A binder at this site on the G domain of Coxiella burnetii MnmE, a tRNA modification GTPase, must cover aliphatic and aromatic side chains while satisfying the polar groups around them. Burying the former is generally favorable, whereas burying the latter costs hydrogen bonds to water. All structures and binding effects described here are predicted by computation, not measured.

Target sequence: GITVVIAGEPNVGKSSLLNLLSGQETAIVTDIAGTTRDIIRESIHIDGLPIHVVDTAGLRLTEDVVEKEGVRRTQKAVQQADLLLLMIDASKPTEDFKKIIAQWFSENDNKIPTLIVENKIDLIGEAPRKENKEYPHIKLSVKTRAGVELLKNHLKNTAG

Starting minibinder sequence: QREIFRLSELEAQLFLMAAALTARNMRRRGLGAEDFDIREFMARRGFPARDFDVVAADGTVFSADGFRRYVRRNAFAA

The two are predicted to dock like this:
């Protein structure tokens, strides 16, 4: 399988996307018996392909001791990533993510494939589509499921 | 005199992800935290070598040295 790391602002729809992809029947619960430091992940299957999803909601700059440990564990999981999924809200003014990614990543530091997912296109009346700019972009709506098959296909292609 | 960098939640997520991936690449080459040129890593991302402050989305303030130490520690703690 592959590991997909999902990043984005809290209100972008990450939880809804994860629930949709998991099919609500795939809940893989982290077993605390092995360690108290394991990160909760969701595993999904798309046409028999196992995909392990890591949420970055806990990645933040913090001085809280409990929160700091969560940041460290999430960073360890990011080190295992096969794909970075950057999720944004299409209903709000969008920025050129090329500038944002270039500021925080460089070609020498990051060679992991990156996908931009623009969620909530239903709020702006746009049709789902995939665009190939410097990074692939998929426009979709988790709420209406429009475009979700484009995402599933991209995930399968990343694994192949 | 001293620059102040304000990071949104998304910017912090991306920055911390970049640090984690850098550490992974270094470990694959047999390198560790002592080999991590934090100032060069920061400079490539627009943080100058001179002193500065970072303000997180929740208002927490990090000095330049505090921020560099935080990043190094978290990137290599895994």
């Amino acid at each position: 399988g592959i590991t997909v790391v999902i990043a984005g602002e809290p209100n972008v729809g990450k939880s809804s996307l994860l629930n949709l992809l998991s099919g609500q029947e795939t809940a893989i619960v982290t077993d605390i018996a092995g360690t108290t430091r394991d990160i909760i992940r969701e595993s999904i299957h798309i046409d028999g392909l196992p995909i392990h999803v890591v949420d970055t909601a806990g990645l933040r700059l913090t001085e809280d001791v409990v929160e700091k440990e969560g940041v460290r564990r999430t960073q360890k999981a990011v080190q295992q990533a096969d794909l970075l999924l950057l999720m944004i809200d299409a209903s709000k003014p969008t920025e050129d993510f090329k500038k944002i990614i270039a500021q925080w990543f460089s070609e020498n530091d990051n060679k992991i494939p990156t996908l931009i997912v623009e969620n909530k296109i239903d709020l702006i009346g746009e049709a789902p589509r995939k665009e190939n700019k410097e990074y692939p972009h998929i426009k979709l709506s988790v709420k209406t499921r429009a475009g979700v098959e484009l995402l599933k296909n991209h995930l399968k292609n990343t694994a192949g | 005199q001293r620059e102040i960098f304000r990071l949104s939640e998304l910017e912090a997520q991306l920055f911390l992800m970049a640090a984690a991936l850098t550490a992974r690449n270094m470990r694959r080459r047999g390198l560790g935290a002592e080999d991590f040129d934090i100032r060069e890593f920061m400079a490539r991302r627009g943080f100058p070598a001179r002193d500065f402050d970072v303000v997180a989305a929740d208002g927490t303030v990090f000095s330049a040295d505090g921020f560099r130490r935080y990043v190094r520690r978290n990137a290599f703690a895994a």

The binder's first helix lies across target Val78, Trp104 and Phe105. Its second helix meets target Asp109, and its third strand and third helix flank target Leu61.

## Mutant 1: M17I/F62Y/A75F

M17I/F62Y/A75F outperforms the starting design in silico. In the first helix, Ile17 keeps methionine's contacts with target Val78 and Phe105, and exchanges Leu84 for Val5 and Thr56. On the third strand, Tyr62 still covers target Leu61 and adds hydrogen bonds to that loop's backbone. In the third helix, Phe75 retains alanine's backbone hydrogen bond to target Gln79 and lays a ring against Gln75 and Gln79. No single change can be credited, and all three enter the baseline.

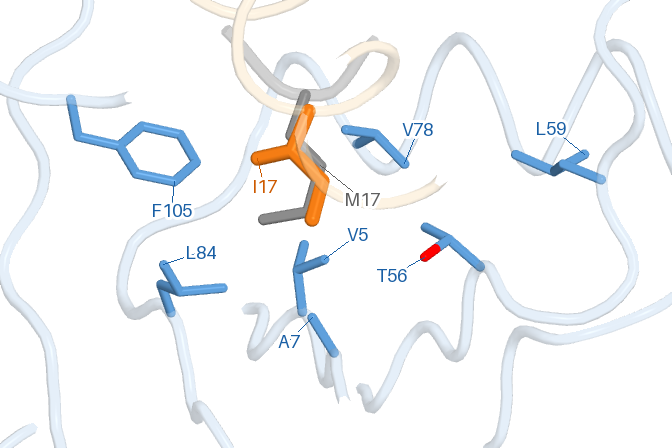
M17I near target Val5, Thr56, Val78 and Phe105, with the old side chain gray, the new one orange and target residues blue. Here and below, any dashes link polar atoms that lie close in one sampled model; some don't hold up in repeat predictions, and the text doesn't count them.

## Mutant 2: T22A

T22A is predicted to be neutral, so the baseline keeps threonine. This first-helix residue hydrogen-bonds to target Asn110, and alanine does so through its backbone, which suggests that the hydroxyl is dispensable.

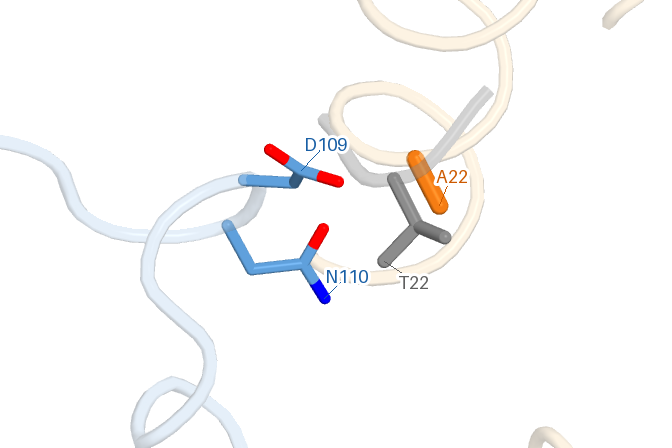
T22A beside target Asp109 and Asn110.

## Mutant 3: A78Q

A78Q leaves predicted binding essentially unchanged and is not retained. Neither side chain at the binder's C-terminus makes lasting contact with the target.

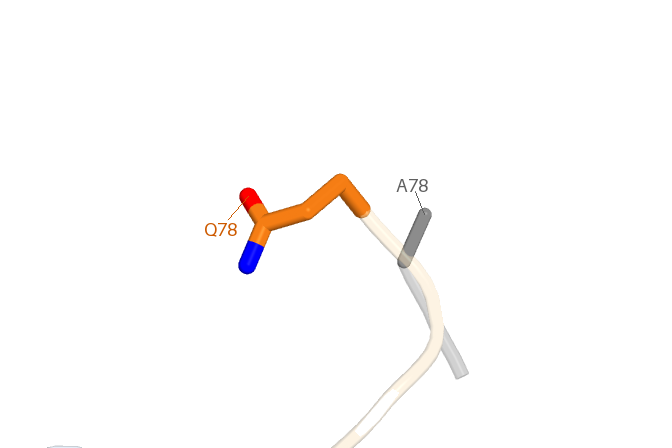
A78Q, with no target residue near enough to draw.

## Mutant 4: Y62F

The reversion Y62F performs about as well as the baseline in silico. Phenylalanine gives up the hydrogen bonds to the backbone of target Leu61 and Thr62 but still rests against both residues and Glu63. The ring apparently matters more than its hydroxyl. Tyr62 stays.

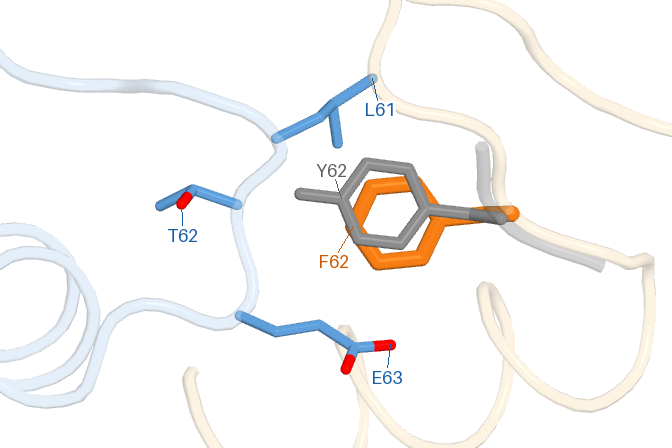
Y62F against target Leu61, Thr62 and Glu63.

## Mutant 5: A12L

A12L is computed to be favorable and joins the baseline. Alanine and leucine at this first-helix position both merely graze target Leu61, so the contacts do not explain the gain.

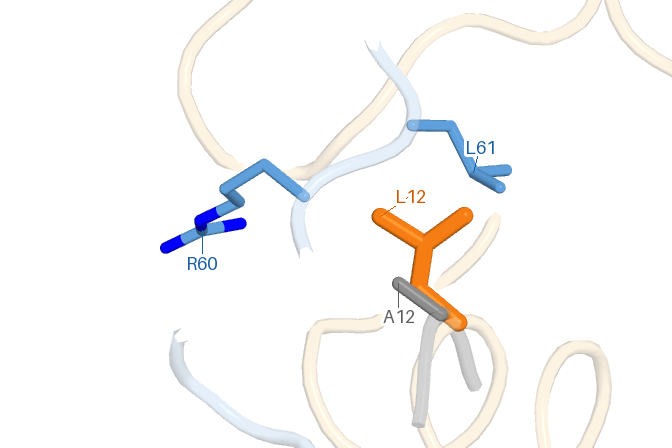
A12L near target Arg60 and Leu61.

## Mutant 6: L21V

The predicted effect of L21V is neutral. Leu21, in the first helix, contacts target Asn110 and Ile112, whereas the shorter valine reaches only Asn110. This trimming seems tolerable, but leucine is kept.

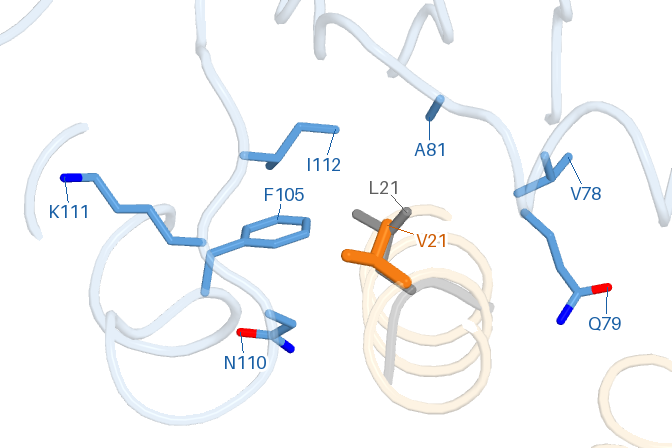
L21V among target Phe105, Asn110 and Ile112.

## Mutant 7: F67L

F67L is expected to give a stronger binder and is carried forward. Both side chains lean from the third helix onto target Leu61. The smaller leucine may fit more comfortably, although the unchanged contact offers no direct explanation.

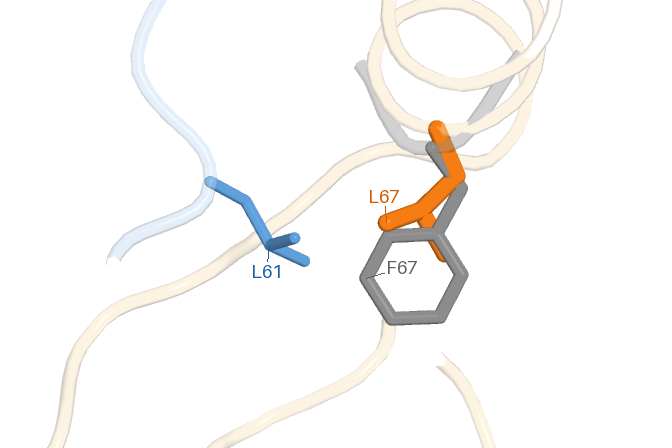
F67L beside target Leu61.

## Mutant 8: R44Y

R44Y is predicted to be strongly deleterious and is discarded. The second helix trades arginine's salt bridge with target Asp109 for tyrosine's packing and hydrogen bonding at Ser106. Farther away, binder Glu11 leaves target Trp104 and binder Gln13 leaves target Ala7. The bulky ring may disturb how the binder sits, so the loss need not reflect the missing charge.

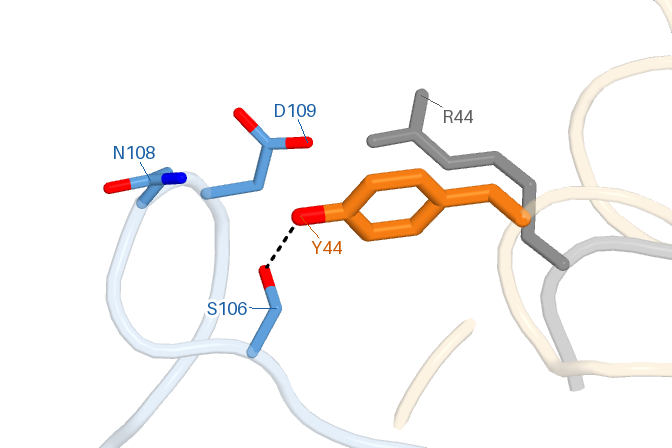
R44Y near target Ser106, Asn108 and Asp109.

## Mutant 9: L14M/L16H/T22Y

In silico, L14M/L16H/T22Y roughly matches the baseline, which stands. Along the first helix, Met14 adds target Leu84 and Leu86 to leucine's aromatic partners. His16 keeps target Leu59 and Leu61, reaches Thr56 and Val78, and hydrogen-bonds to Gln75. Tyr22 exchanges the hydrogen bond to target Asn110 for packing against Asp109. Binder Ile17 meanwhile loses target Thr56 and Val78, so gains and losses may cancel.

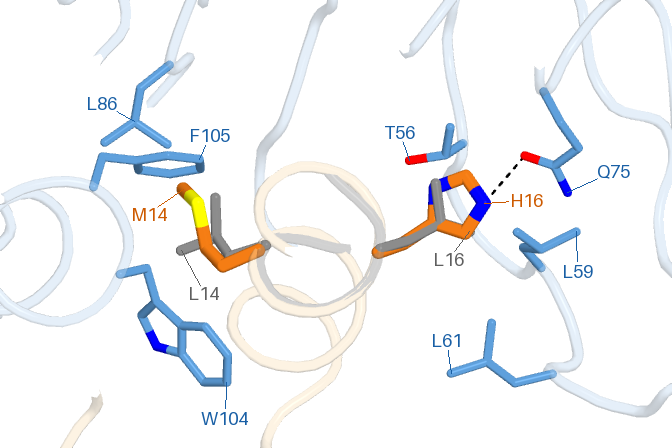
L14M/L16H among target Leu59, Leu61, Gln75, Leu86 and Trp104.

## Mutant 10: N25R

N25R underperforms in silico and is dropped. Asn25, in the first helix, hydrogen-bonds to the backbone of target Asp109. Arginine extends this bonding to Asn108 and lies against both residues, but binder Leu10 loses target Leu86 and binder Ile17 loses target Thr56 and Val78. The longer side chain may gain its edge contacts at the expense of central packing.

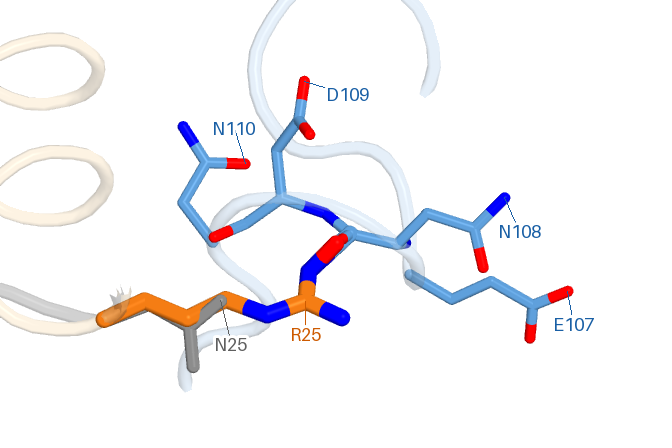
N25R beside target Asn108 and Asp109.

## Mutant 11: T22A

On the current baseline, T22A is again computed to be neutral. Alanine now loses the hydrogen bond to target Asn110 and only brushes Asp109 and Asn110, implying that this bond contributes little. Thr22 remains.

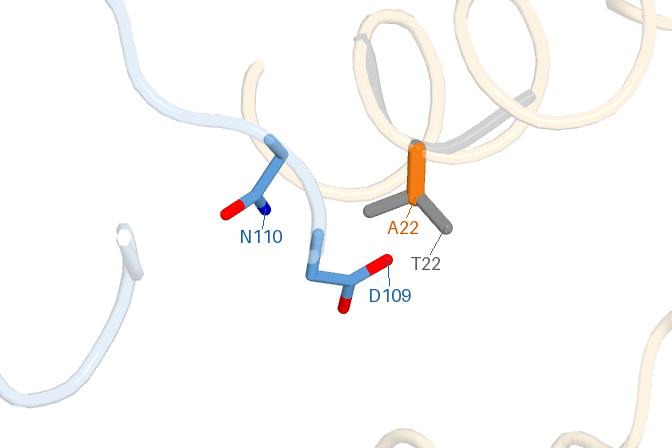
T22A near target Asp109 and Asn110.

## Mutant 12: Q13H/Y62M/F75Y

Q13H/Y62M/F75Y is expected to be a weaker binder and is set aside. From the first helix, Gln13 hydrogen-bonds to target Lys14, Thr56 and the Gly8 backbone, whereas histidine engages only Thr56. Met62 touches target Thr62 and Glu63 as well as Leu61. Tyr75 keeps the ring packing and gains a hydrogen bond to target Gln75 but loses the one to Gln79. The reduced network at binder position 13 is a plausible cause, though not an isolated one.

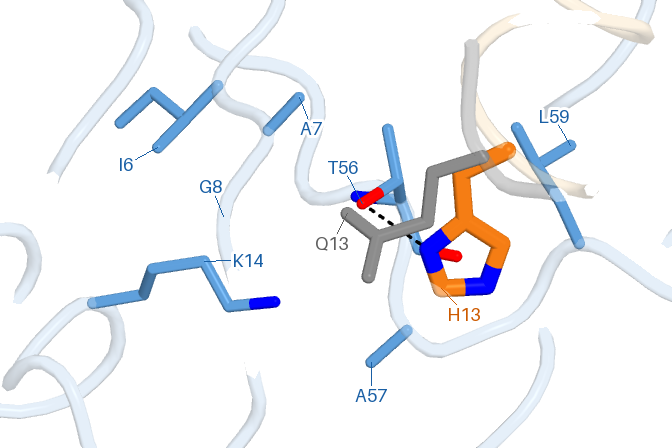
Q13H among target Gly8, Lys14 and Thr56.

## Mutant 13: R44T

R44T makes no appreciable difference to predicted binding, and Arg44 is kept. Threonine forfeits the salt bridge with target Asp109 and scarcely reaches Gln103. That bridge therefore appears dispensable, which points to tyrosine's bulk or shape as the problem in R44Y.

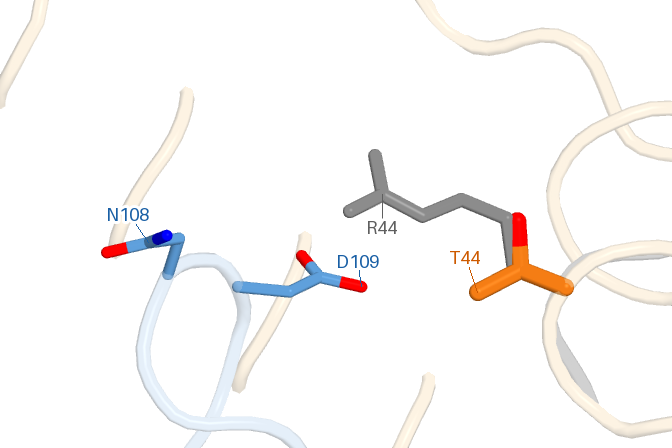
R44T near target Asn108 and Asp109.

## Mutant 14: E11F/Q13N/F15L

E11F/Q13N/F15L is computed to be highly unfavorable and is not adopted. In the first helix, Phe11 adds target Glu95, Phe97 and Ile100 to glutamate's contact with Trp104, and Leu15 meets target Trp104 as phenylalanine does. Asn13, a methylene shorter than glutamine, bonds only to the backbone of target Thr56. Suspicion again falls on the lost polar network, but the other changes may contribute.

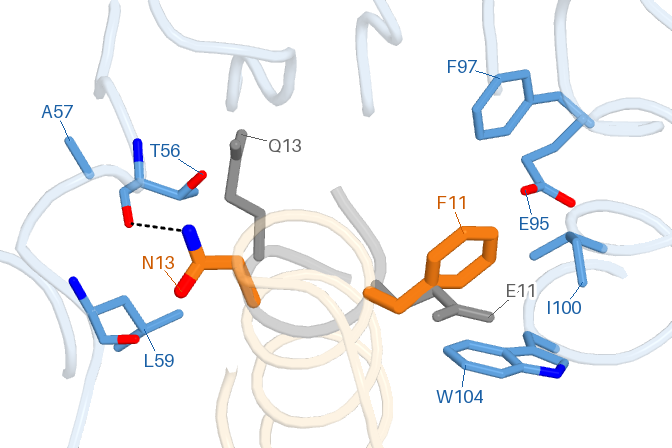
E11F/Q13N near target Thr56, Phe97, Ile100 and Trp104.

## Mutant 15: Y70F

Y70F is predicted to be neutral, leaving the baseline as it is. The third-helix ring loses its hydrogen bond to target Gln75 but stays against Leu61 and Gln75 and adds Thr62. Packing alone seems sufficient here.

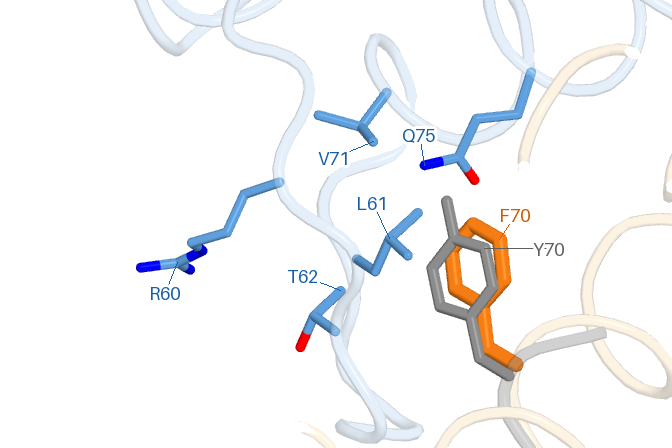
Y70F beside target Leu61, Thr62 and Gln75.

## Mutant 16: N74H

N74H underperforms by a wide margin in silico and is rejected. Asn74, in the third helix, only skims target Arg72, Gln75 and Gln79. Histidine settles against target Lys68 and Val71 and bonds through its backbone to Gln75, while binder Gln13 loses target Lys14 and binder Ile17 loses target Val78. The larger side chain may shift the binder off these central contacts.

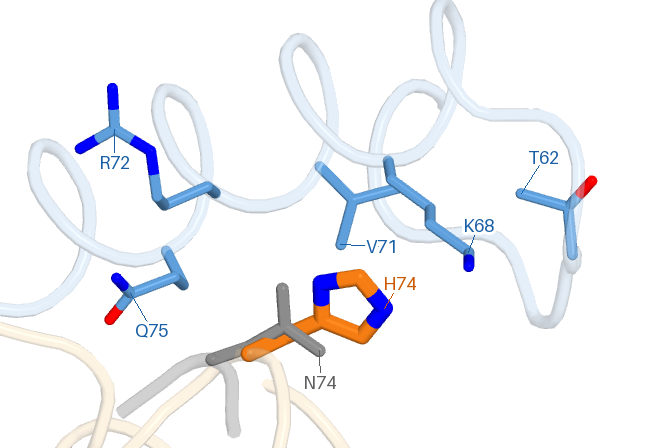
N74H near target Lys68, Val71 and Gln75.

## The resulting design and its interface

The best design carries A12L/M17I/F62Y/F67L/A75F and is predicted to bind far better than the start.

Final sequence: QREIFRLSELELQLFLIAAALTARNMRRRGLGAEDFDIREFMARRGFPARDFDVVAADGTVYSADGLRRYVRRNFFAA

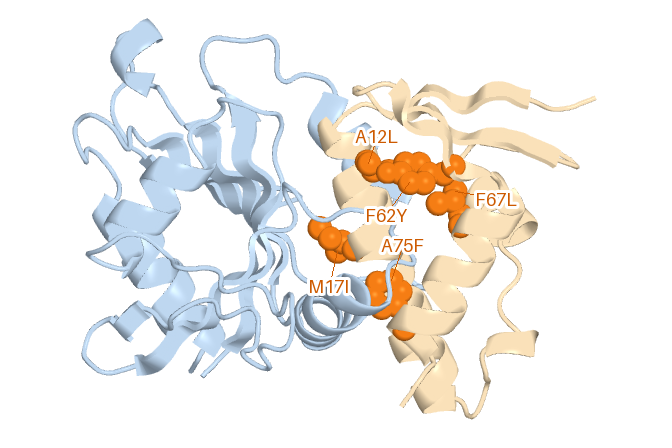
The final complex, with the target pale blue, the binder pale orange and side chains that differ from the start as orange spheres.

The predictions favor a first helix with a hydrophobic face: binder Leu10, Leu14, Phe15 and Ile17 together cover target Val78, Leu86, Trp104 and Phe105. Within that face they favor glutamine at position 13, bonding to target Gly8, Lys14 and Thr56, although it is only ever replaced alongside other changes. Near target Leu61, they prefer leucine at binder positions 12 and 67 and accept phenylalanine or tyrosine at 62 and 70. Binder Ile17 and Phe75 are supported only as part of a combined change.

The hydroxyl of binder Thr22, the full length of Leu21 and the salt bridge of Arg44 appear optional. The predictions disfavor tyrosine at binder position 44, arginine at 25 and histidine at 74, each of which makes new contacts at the rim while the first helix loses some of its own.